# Antibody Fv variants against an ECF sigma factor

Target, the ECF sigma factor from Myoviridae sp. ctzS633: MNIRTDFTAPEVEYFREQCNFTRQQRAIFDLRVSDHSIIEVCDLLHISEATVGREIQKIKHKIVRVL

Starting Fv, with VH and VL each numbered sequentially: VH: QVQLVQSGAEVKKPGSSVKVSCKASGGSISRLVIGWVRQAPGQGLEWVGSVLSLFDMINYARKFQGRVTITADKSSNIAYMELTSLRFEDTAVYYCARLRVKKRSDDSDSDAQYLDVWGQGTTVTVSS VL: QSALTQPPSASGSPGQSVTISCTGTYNDVEYFKYVSWYQQHAGKVPKLMIFEDSKRASGVPDRFSGSKSGNTASLTVSGLQAEDEADYYCSSYEGGPYHVVFGGGTKLTVL

Structure prediction before any mutation:
Amino acid sequence: MNIRTDFTAPEVEYFREQCNFTRQQRAIFDLRVSDHSIIEVCDLLHISEATVGREIQKIKHKIVRVL
Amino acid sequence: QVQLVQSGAEVKKPGSSVKVSCKASGGSISRLVIGWVRQAPGQGLEWVGSVLSLFDMINYARKFQGRVTITADKSSNIAYMELTSLRFEDTAVYYCARLRVKKRSDDSDSDAQYLDVWGQGTTVTVSS
Amino acid sequence: QSALTQPPSASGSPGQSVTISCTGTYNDVEYFKYVSWYQQHAGKVPKLMIFEDSKRASGVPDRFSGSKSGNTASLTVSGLQAEDEADYYCSSYEGGPYHVVFGGGTKLTVL
């Protein structure tokens, strides 16, 4: 699954409003839906690939909860 | 409103495979968590596995690991469950159902889950 | 190694109340959270009755109620009617989200 390209604009706004992302999760989500690669996210936010991976799994779970 | 319609009854020999389909309407299969539940004659409900194709999340009950494959095809809006190496004890009605997952306000690891929309069931008979 | 235990049968007369129990076999309450209940008439598909321990599904009469205390969930059917005769299953998750477990089921007989 690739968060980058799988959602419509209304879905993206719905997830921003309903998923209760943390500040870090919101930043990761916003970059991923704006077509930034995992490496670009790591670089822009100054966090490790391991951290981005863990937070992406949490983001996915929060999205499932509002489907 | 989401509806799930399953393929027709199957009669299979031991050692063969069966693939049951579950077509969704009223929503995209890619946005649904589809669970598979079976019920042998005179027995209770037994979870087989689930899929959410949006994130390639697939889970199988340990009992079926290695014999079951659960997939979903976005273009046809159909989910599938394939069970291989069939045995007489695999004779059952196989249901697909939508699994809802809802967060309680304070508890991210203790989500509510429930099966709110059920397919009509597919009878699979394993007979020699 | 069932995680959820239900009595195999229960019975009551019309107009009475019957309670069906569902007990987790683990001491770990994480595995026994947010129980749902399903009704299945003979030869029919299961139907969701109760979710999130006590919330009624749409169209379910208020004489069906759910509760949970400690490691035991309960489905209570008050004002028992003939059409309540069915099998009832509790369900929860085991080992994390998207993993489902069912109780063994309870056959409710209306006398």

All structures and binding effects here are computed estimates that would need experimental confirmation.

## CDR-L2 and CDR-H2

VL A57P was evaluated against the starting design, and its predicted effect on binding was neutral. Neither alanine nor proline at this CDR-L2 position made a lasting contact with the target. The starting design remained the current lead.

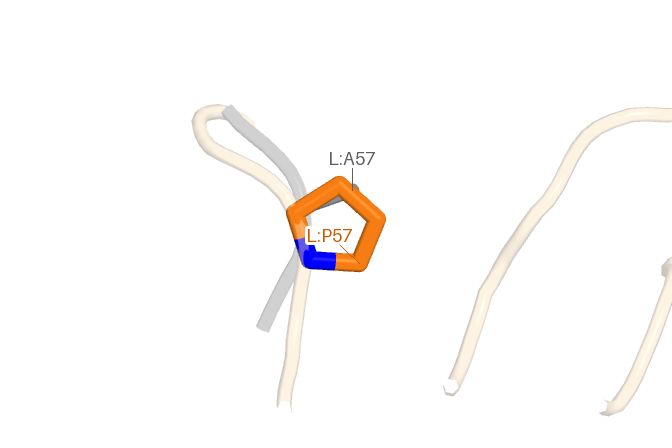
VL A57P, with the old side chain gray and the new one orange; target residues, blue in these close-ups, are too distant to be drawn. Throughout, dashed lines are the polar contacts of just the one model drawn; the text follows the consensus of the predictions, so the two can differ.

The model said that VH F55M + S108F + D111K greatly weakened the interface, and it could not place the variant reliably. VH Phe55 had rested against target Met1, Phe7, Lys60, Ile63 and Val64. In CDR-H3, Asp111 had hydrogen-bonded to target His61 and formed a salt bridge with Arg65, which VH Ser108 only grazed. Losing the aromatic ring or facing an arginine with lysine could each have been costly.

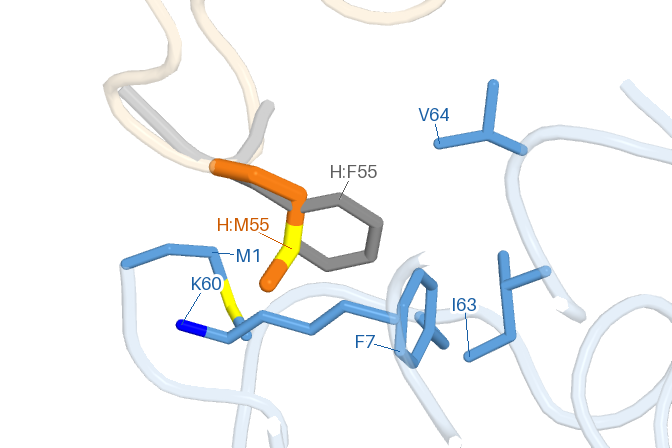
VH F55M, overlaid on the earlier pose, with target Met1, Phe7, Lys60, Ile63 and Val64.

The VH L52F variant was set against the current lead, and its predicted binding was inferior. Leu52 in CDR-H2 had made hydrophobic contact with target Val64 and Leu67. The variant had no dependable pose, but a rigid ring may have suited that spot less well than leucine.

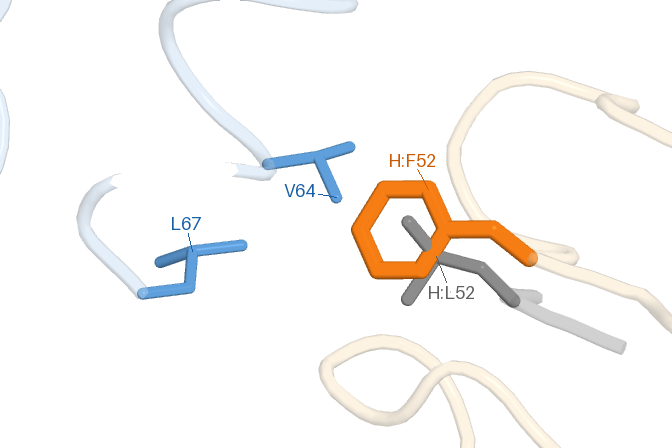
VH L52F with target Val64 and Leu67.

The modelled interaction between the target and VH L52W + R100Q + S108A suffered badly, leaving the pose uncertain. VH Arg100 and Ser108 had only brushed target Leu67 and Arg65, respectively. That made the bulky tryptophan at VH 52 the likeliest cause, although it was not tested alone.

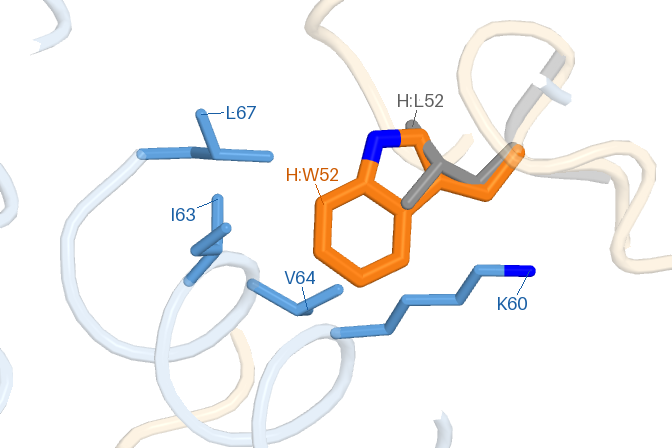
VH L52W, overlaid on the earlier pose, with target Lys60, Ile63, Val64 and Leu67.

## CDR-H1 and CDR-H3

The binder was altered by VH S28P + V33F + K103E, and its predicted grip stayed about as it was. VH Glu103 turned a like-charge encounter with target Arg65 into a salt bridge, and VH Phe33 made fuller contact with target Val64 than valine had. VH 28 stayed clear of the target. VH Met57 also gained target Val64, while VH Phe55 lost target Met1. The attractive new contacts brought no clear net gain, and the substitutions were dropped.

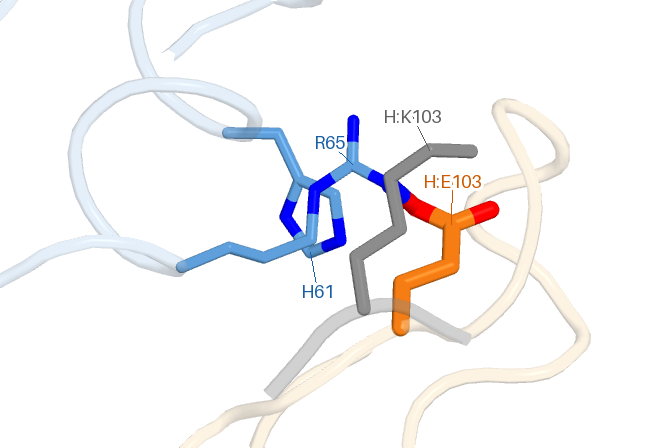
VH K103E with target His61 and Arg65.

Next came VH K102R, which was predicted to help binding. The lysine in CDR-H3 had only skimmed target Arg65, whereas arginine hydrogen-bonded to the backbone of Arg65 and Leu67, at the target's C-terminal end. With the charge unchanged, the gain probably came from the guanidinium group's reach and extra hydrogen-bond donors. Although VH Asp56 lost its bond to the backbone of target Met1, this variant became the current lead.

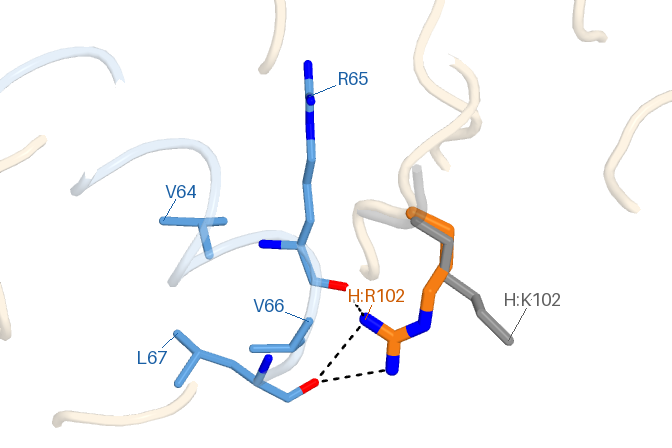
VH K102R with target Val64, Arg65, Val66 and Leu67.

VH R31P + V33I + S105Y was evaluated, and the prediction was strongly unfavorable, with no reliable pose. Arg31 in CDR-H1 had hydrogen-bonded to the backbone of target Asp6 and formed a salt bridge with Glu11, and proline could do neither. Since VH Val33 had been marginal and VH Ser105 out of contact, the lost arginine was the main suspect.

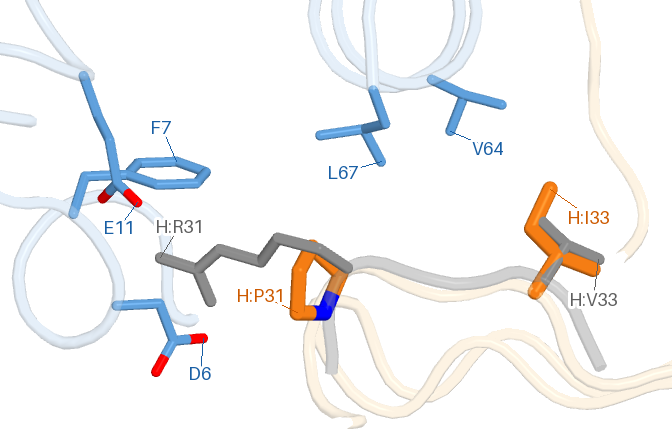
VH R31P + V33I with target Asp6, Phe7, Glu11, Val64 and Leu67.

According to the model, VH R31H + K103Y + D106Y sharply weakened the interface and left the docking unresolved. Histidine, shorter and mostly uncharged, was probably a poor substitute for VH Arg31 opposite target Glu11. The tyrosines may also have contributed, replacing VH Lys103 beside target Arg65 and VH Asp106 away from the interface.

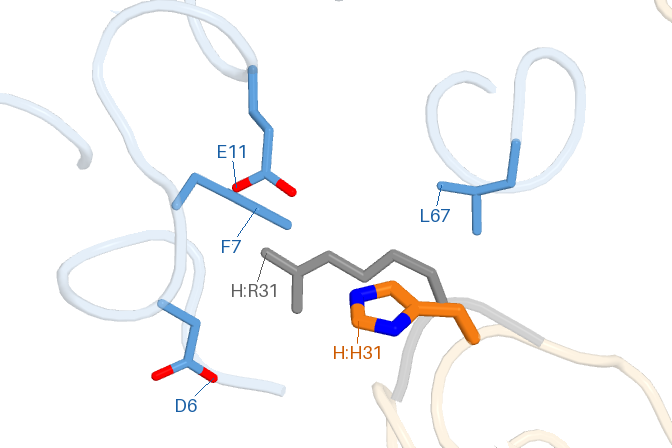
VH R31H with target Asp6, Phe7, Glu11 and Leu67.

## CDR-H2 and the Lys60–Val64 surface

Set against the current lead, VH L52F + F55W + S108A was inferior in predicted binding. VH Trp55 reached target Met1 and hydrogen-bonded to Asp6, but gave up Val64, which VH Phe52 now touched along with Leu67. VH 108 remained peripheral, and VH Arg31 gained target Phe7. These contacts did not explain the decline, though L52F had already been unfavorable alone.

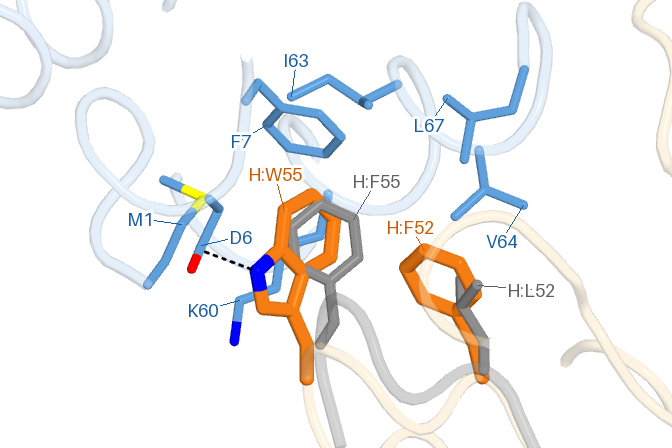
VH F55W + L52F with target Met1, Asp6, Phe7, Lys60, Ile63, Val64 and Leu67.

With VH M57F + VL G96Q + VL H99Y, the computed interaction benefited. VH Met57 had been making only glancing contact with target Lys60 and Val64, while phenylalanine lay against both and His61 too. Its flat ring plausibly covered this helical surface better. VH Arg31 also picked up target Phe7, and VH Asp111 settled against target Arg65. Neither CDR-L3 substitution made steady contact, though indirect effects were possible. All three were carried into the current lead.

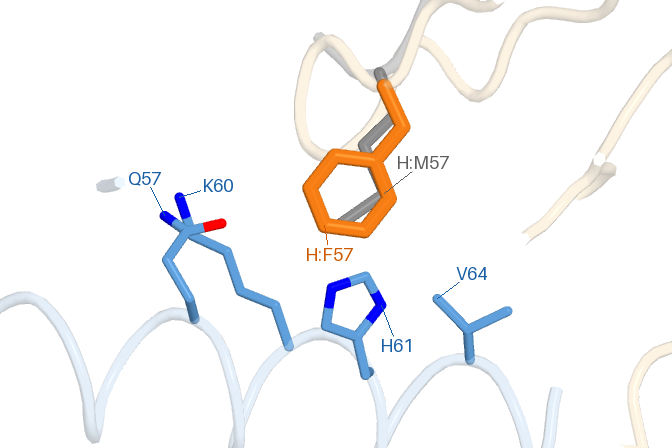
VH M57F with target Gln57, Lys60, His61 and Val64.

## Contacts around Phe7, His61 and Arg65

The binder was altered by VH L54G + VH D111Q + VL P97L, and its predicted grip loosened greatly, with no trustworthy pose. Glycine removed the VH Leu54 side chain that had leaned on target Asp6 and Phe7, and glutamine removed the charge paired with target Arg65. VL Pro97 had only lightly touched target His61. Either VH substitution could have accounted for the loss.

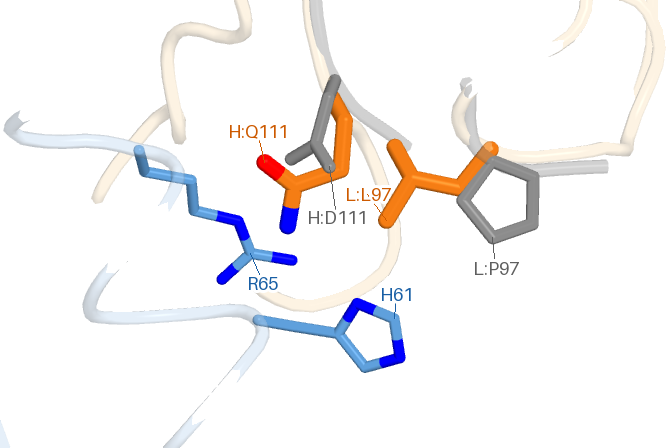
VH D111Q + VL P97L, overlaid on the earlier pose, with target His61 and Arg65.

Then came VH R31F + F55Q + R100W, which was predicted to hurt binding severely and could not be placed with confidence. VH Phe31 had no way to pair with target Glu11, and VH Gln55 put a polar amide where a ring had met target Phe7, Ile63 and Val64. VH Arg100 had been marginal, near target Leu67. The individual effects could not be separated.

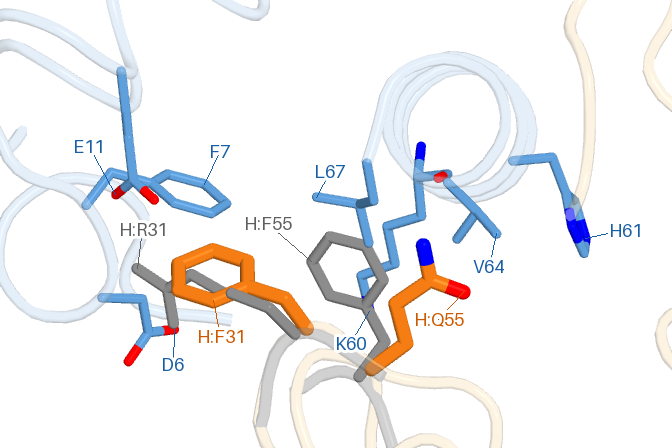
VH R31F + F55Q, overlaid on the earlier pose, with target Asp6, Phe7, Glu11, Lys60, His61, Val64 and Leu67.

## CDR-L1 and the VH loops

VL K33R was evaluated, and the computed call was neutral. Neither side chain engaged the target from this CDR-L1 position. VH Arg31 lost target Phe7 and VH Leu52 lost target Val64, with no evident cost. The current lead was unchanged.

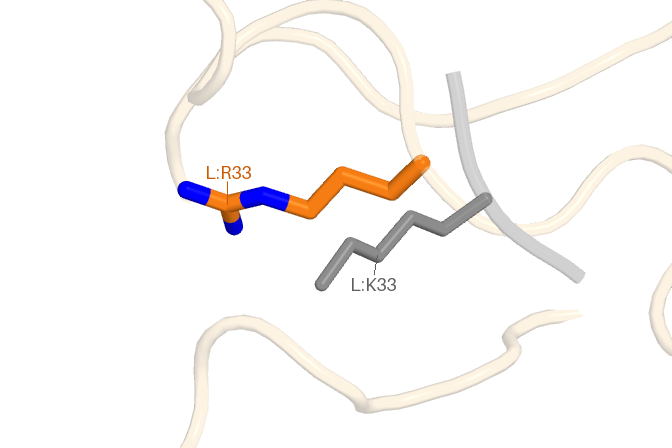
VL K33R, with no target residue near enough to be drawn.

The model indicated that VH R31Q + L52I + F55M weakened the interface considerably, and no convincing pose emerged. These fairly conservative substitutions removed the charge facing target Glu11, shifted the side-chain branch beside Val64 and Leu67, and took the ring away from Phe7 and Ile63. Matching polarity or greasiness alone was apparently not enough.

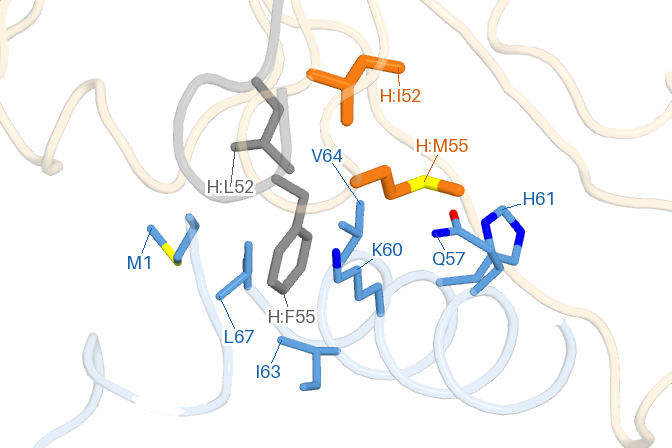
VH F55M + L52I with target Met1, Gln57, Lys60, His61, Ile63, Val64 and Leu67.

The VH K103A + VH S105P + VL G95N variant was compared with the current lead, and its predicted binding was superior. VH Ala103 kept contact with target Arg65 without lysine's positive charge. VH Ser108 gained a backbone hydrogen bond to that arginine, and VL Pro97 closed onto target His61, while VH Arg31 lost target Phe7. VH Pro105 and VL Asn95 stayed off the target. Relieved repulsion may have helped, but the K103E-containing variant had been neutral, so loop shape may have mattered too. This became the current lead.

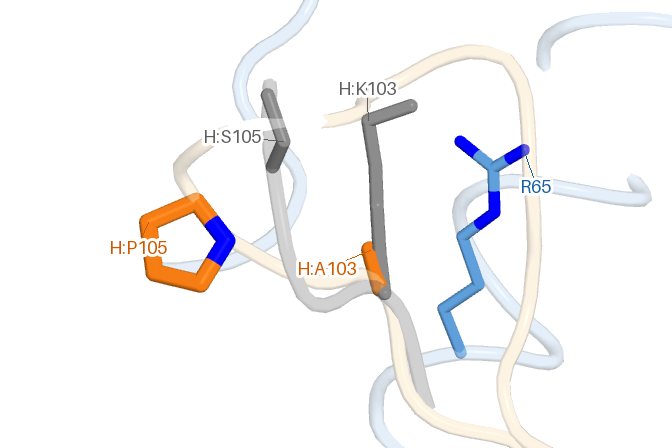
VH K103A + S105P with target Arg65.

The predicted interaction between the target and VH F55G + F57W + R102L suffered heavily, and the pose was unreliable. Glycine stripped away the central VH Phe55 ring, and tryptophan enlarged the side chain against target Lys60, His61 and Val64. VH Arg102 was by then only grazing target Arg65, so the CDR-H2 substitutions seemed the likelier cause.

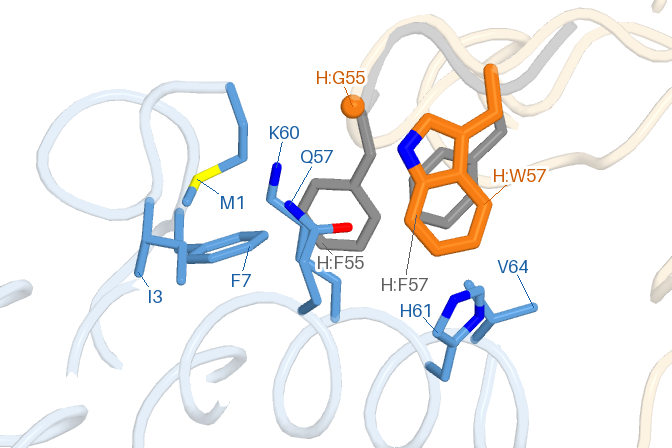
VH F57W + F55G, overlaid on the earlier pose, with target Met1, Ile3, Phe7, Gln57, Lys60, His61 and Val64.

## What the target favors

The best design carried VH M57F + K102R + K103A + S105P and VL G95N + G96Q + H99Y. It was predicted to bind far better than the starting Fv, with moderate confidence in the modelled interface.

Its sequence was: VH: QVQLVQSGAEVKKPGSSVKVSCKASGGSISRLVIGWVRQAPGQGLEWVGSVLSLFDFINYARKFQGRVTITADKSSNIAYMELTSLRFEDTAVYYCARLRVRARPDDSDSDAQYLDVWGQGTTVTVSS VL: QSALTQPPSASGSPGQSVTISCTGTYNDVEYFKYVSWYQQHAGKVPKLMIFEDSKRASGVPDRFSGSKSGNTASLTVSGLQAEDEADYYCSSYENQPYYVVFGGGTKLTVL

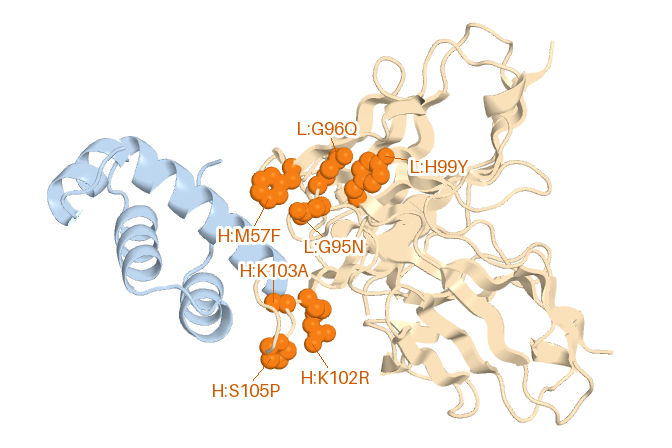
The final complex, with the target pale blue, the binder pale orange and side chains that differ from the start as orange spheres.

The predictions favored a hydrophobic CDR-H2, with phenylalanines at VH 55 and 57 covering target Phe7 and the Lys60–Val64 surface, and leucines at VH 52 and 54 meeting target Leu67 and Phe7, respectively. VH Val101 and VL Tyr98 added contact with target Val64, and the tyrosine hydrogen-bonded to target His61.

Around that core, they favored complementary charges: VH Arg31 for target Glu11, and VH Asp111 for target Arg65, with a small neutral residue nearby at VH 103. Arginine was preferred to lysine at VH 102, although its hydrogen bonds did not persist in the final model.

The predictions argued against aromatic bulk at VH 52 and against replacing VH Arg31, Phe55 or Asp111, though those three were only ever changed alongside other positions.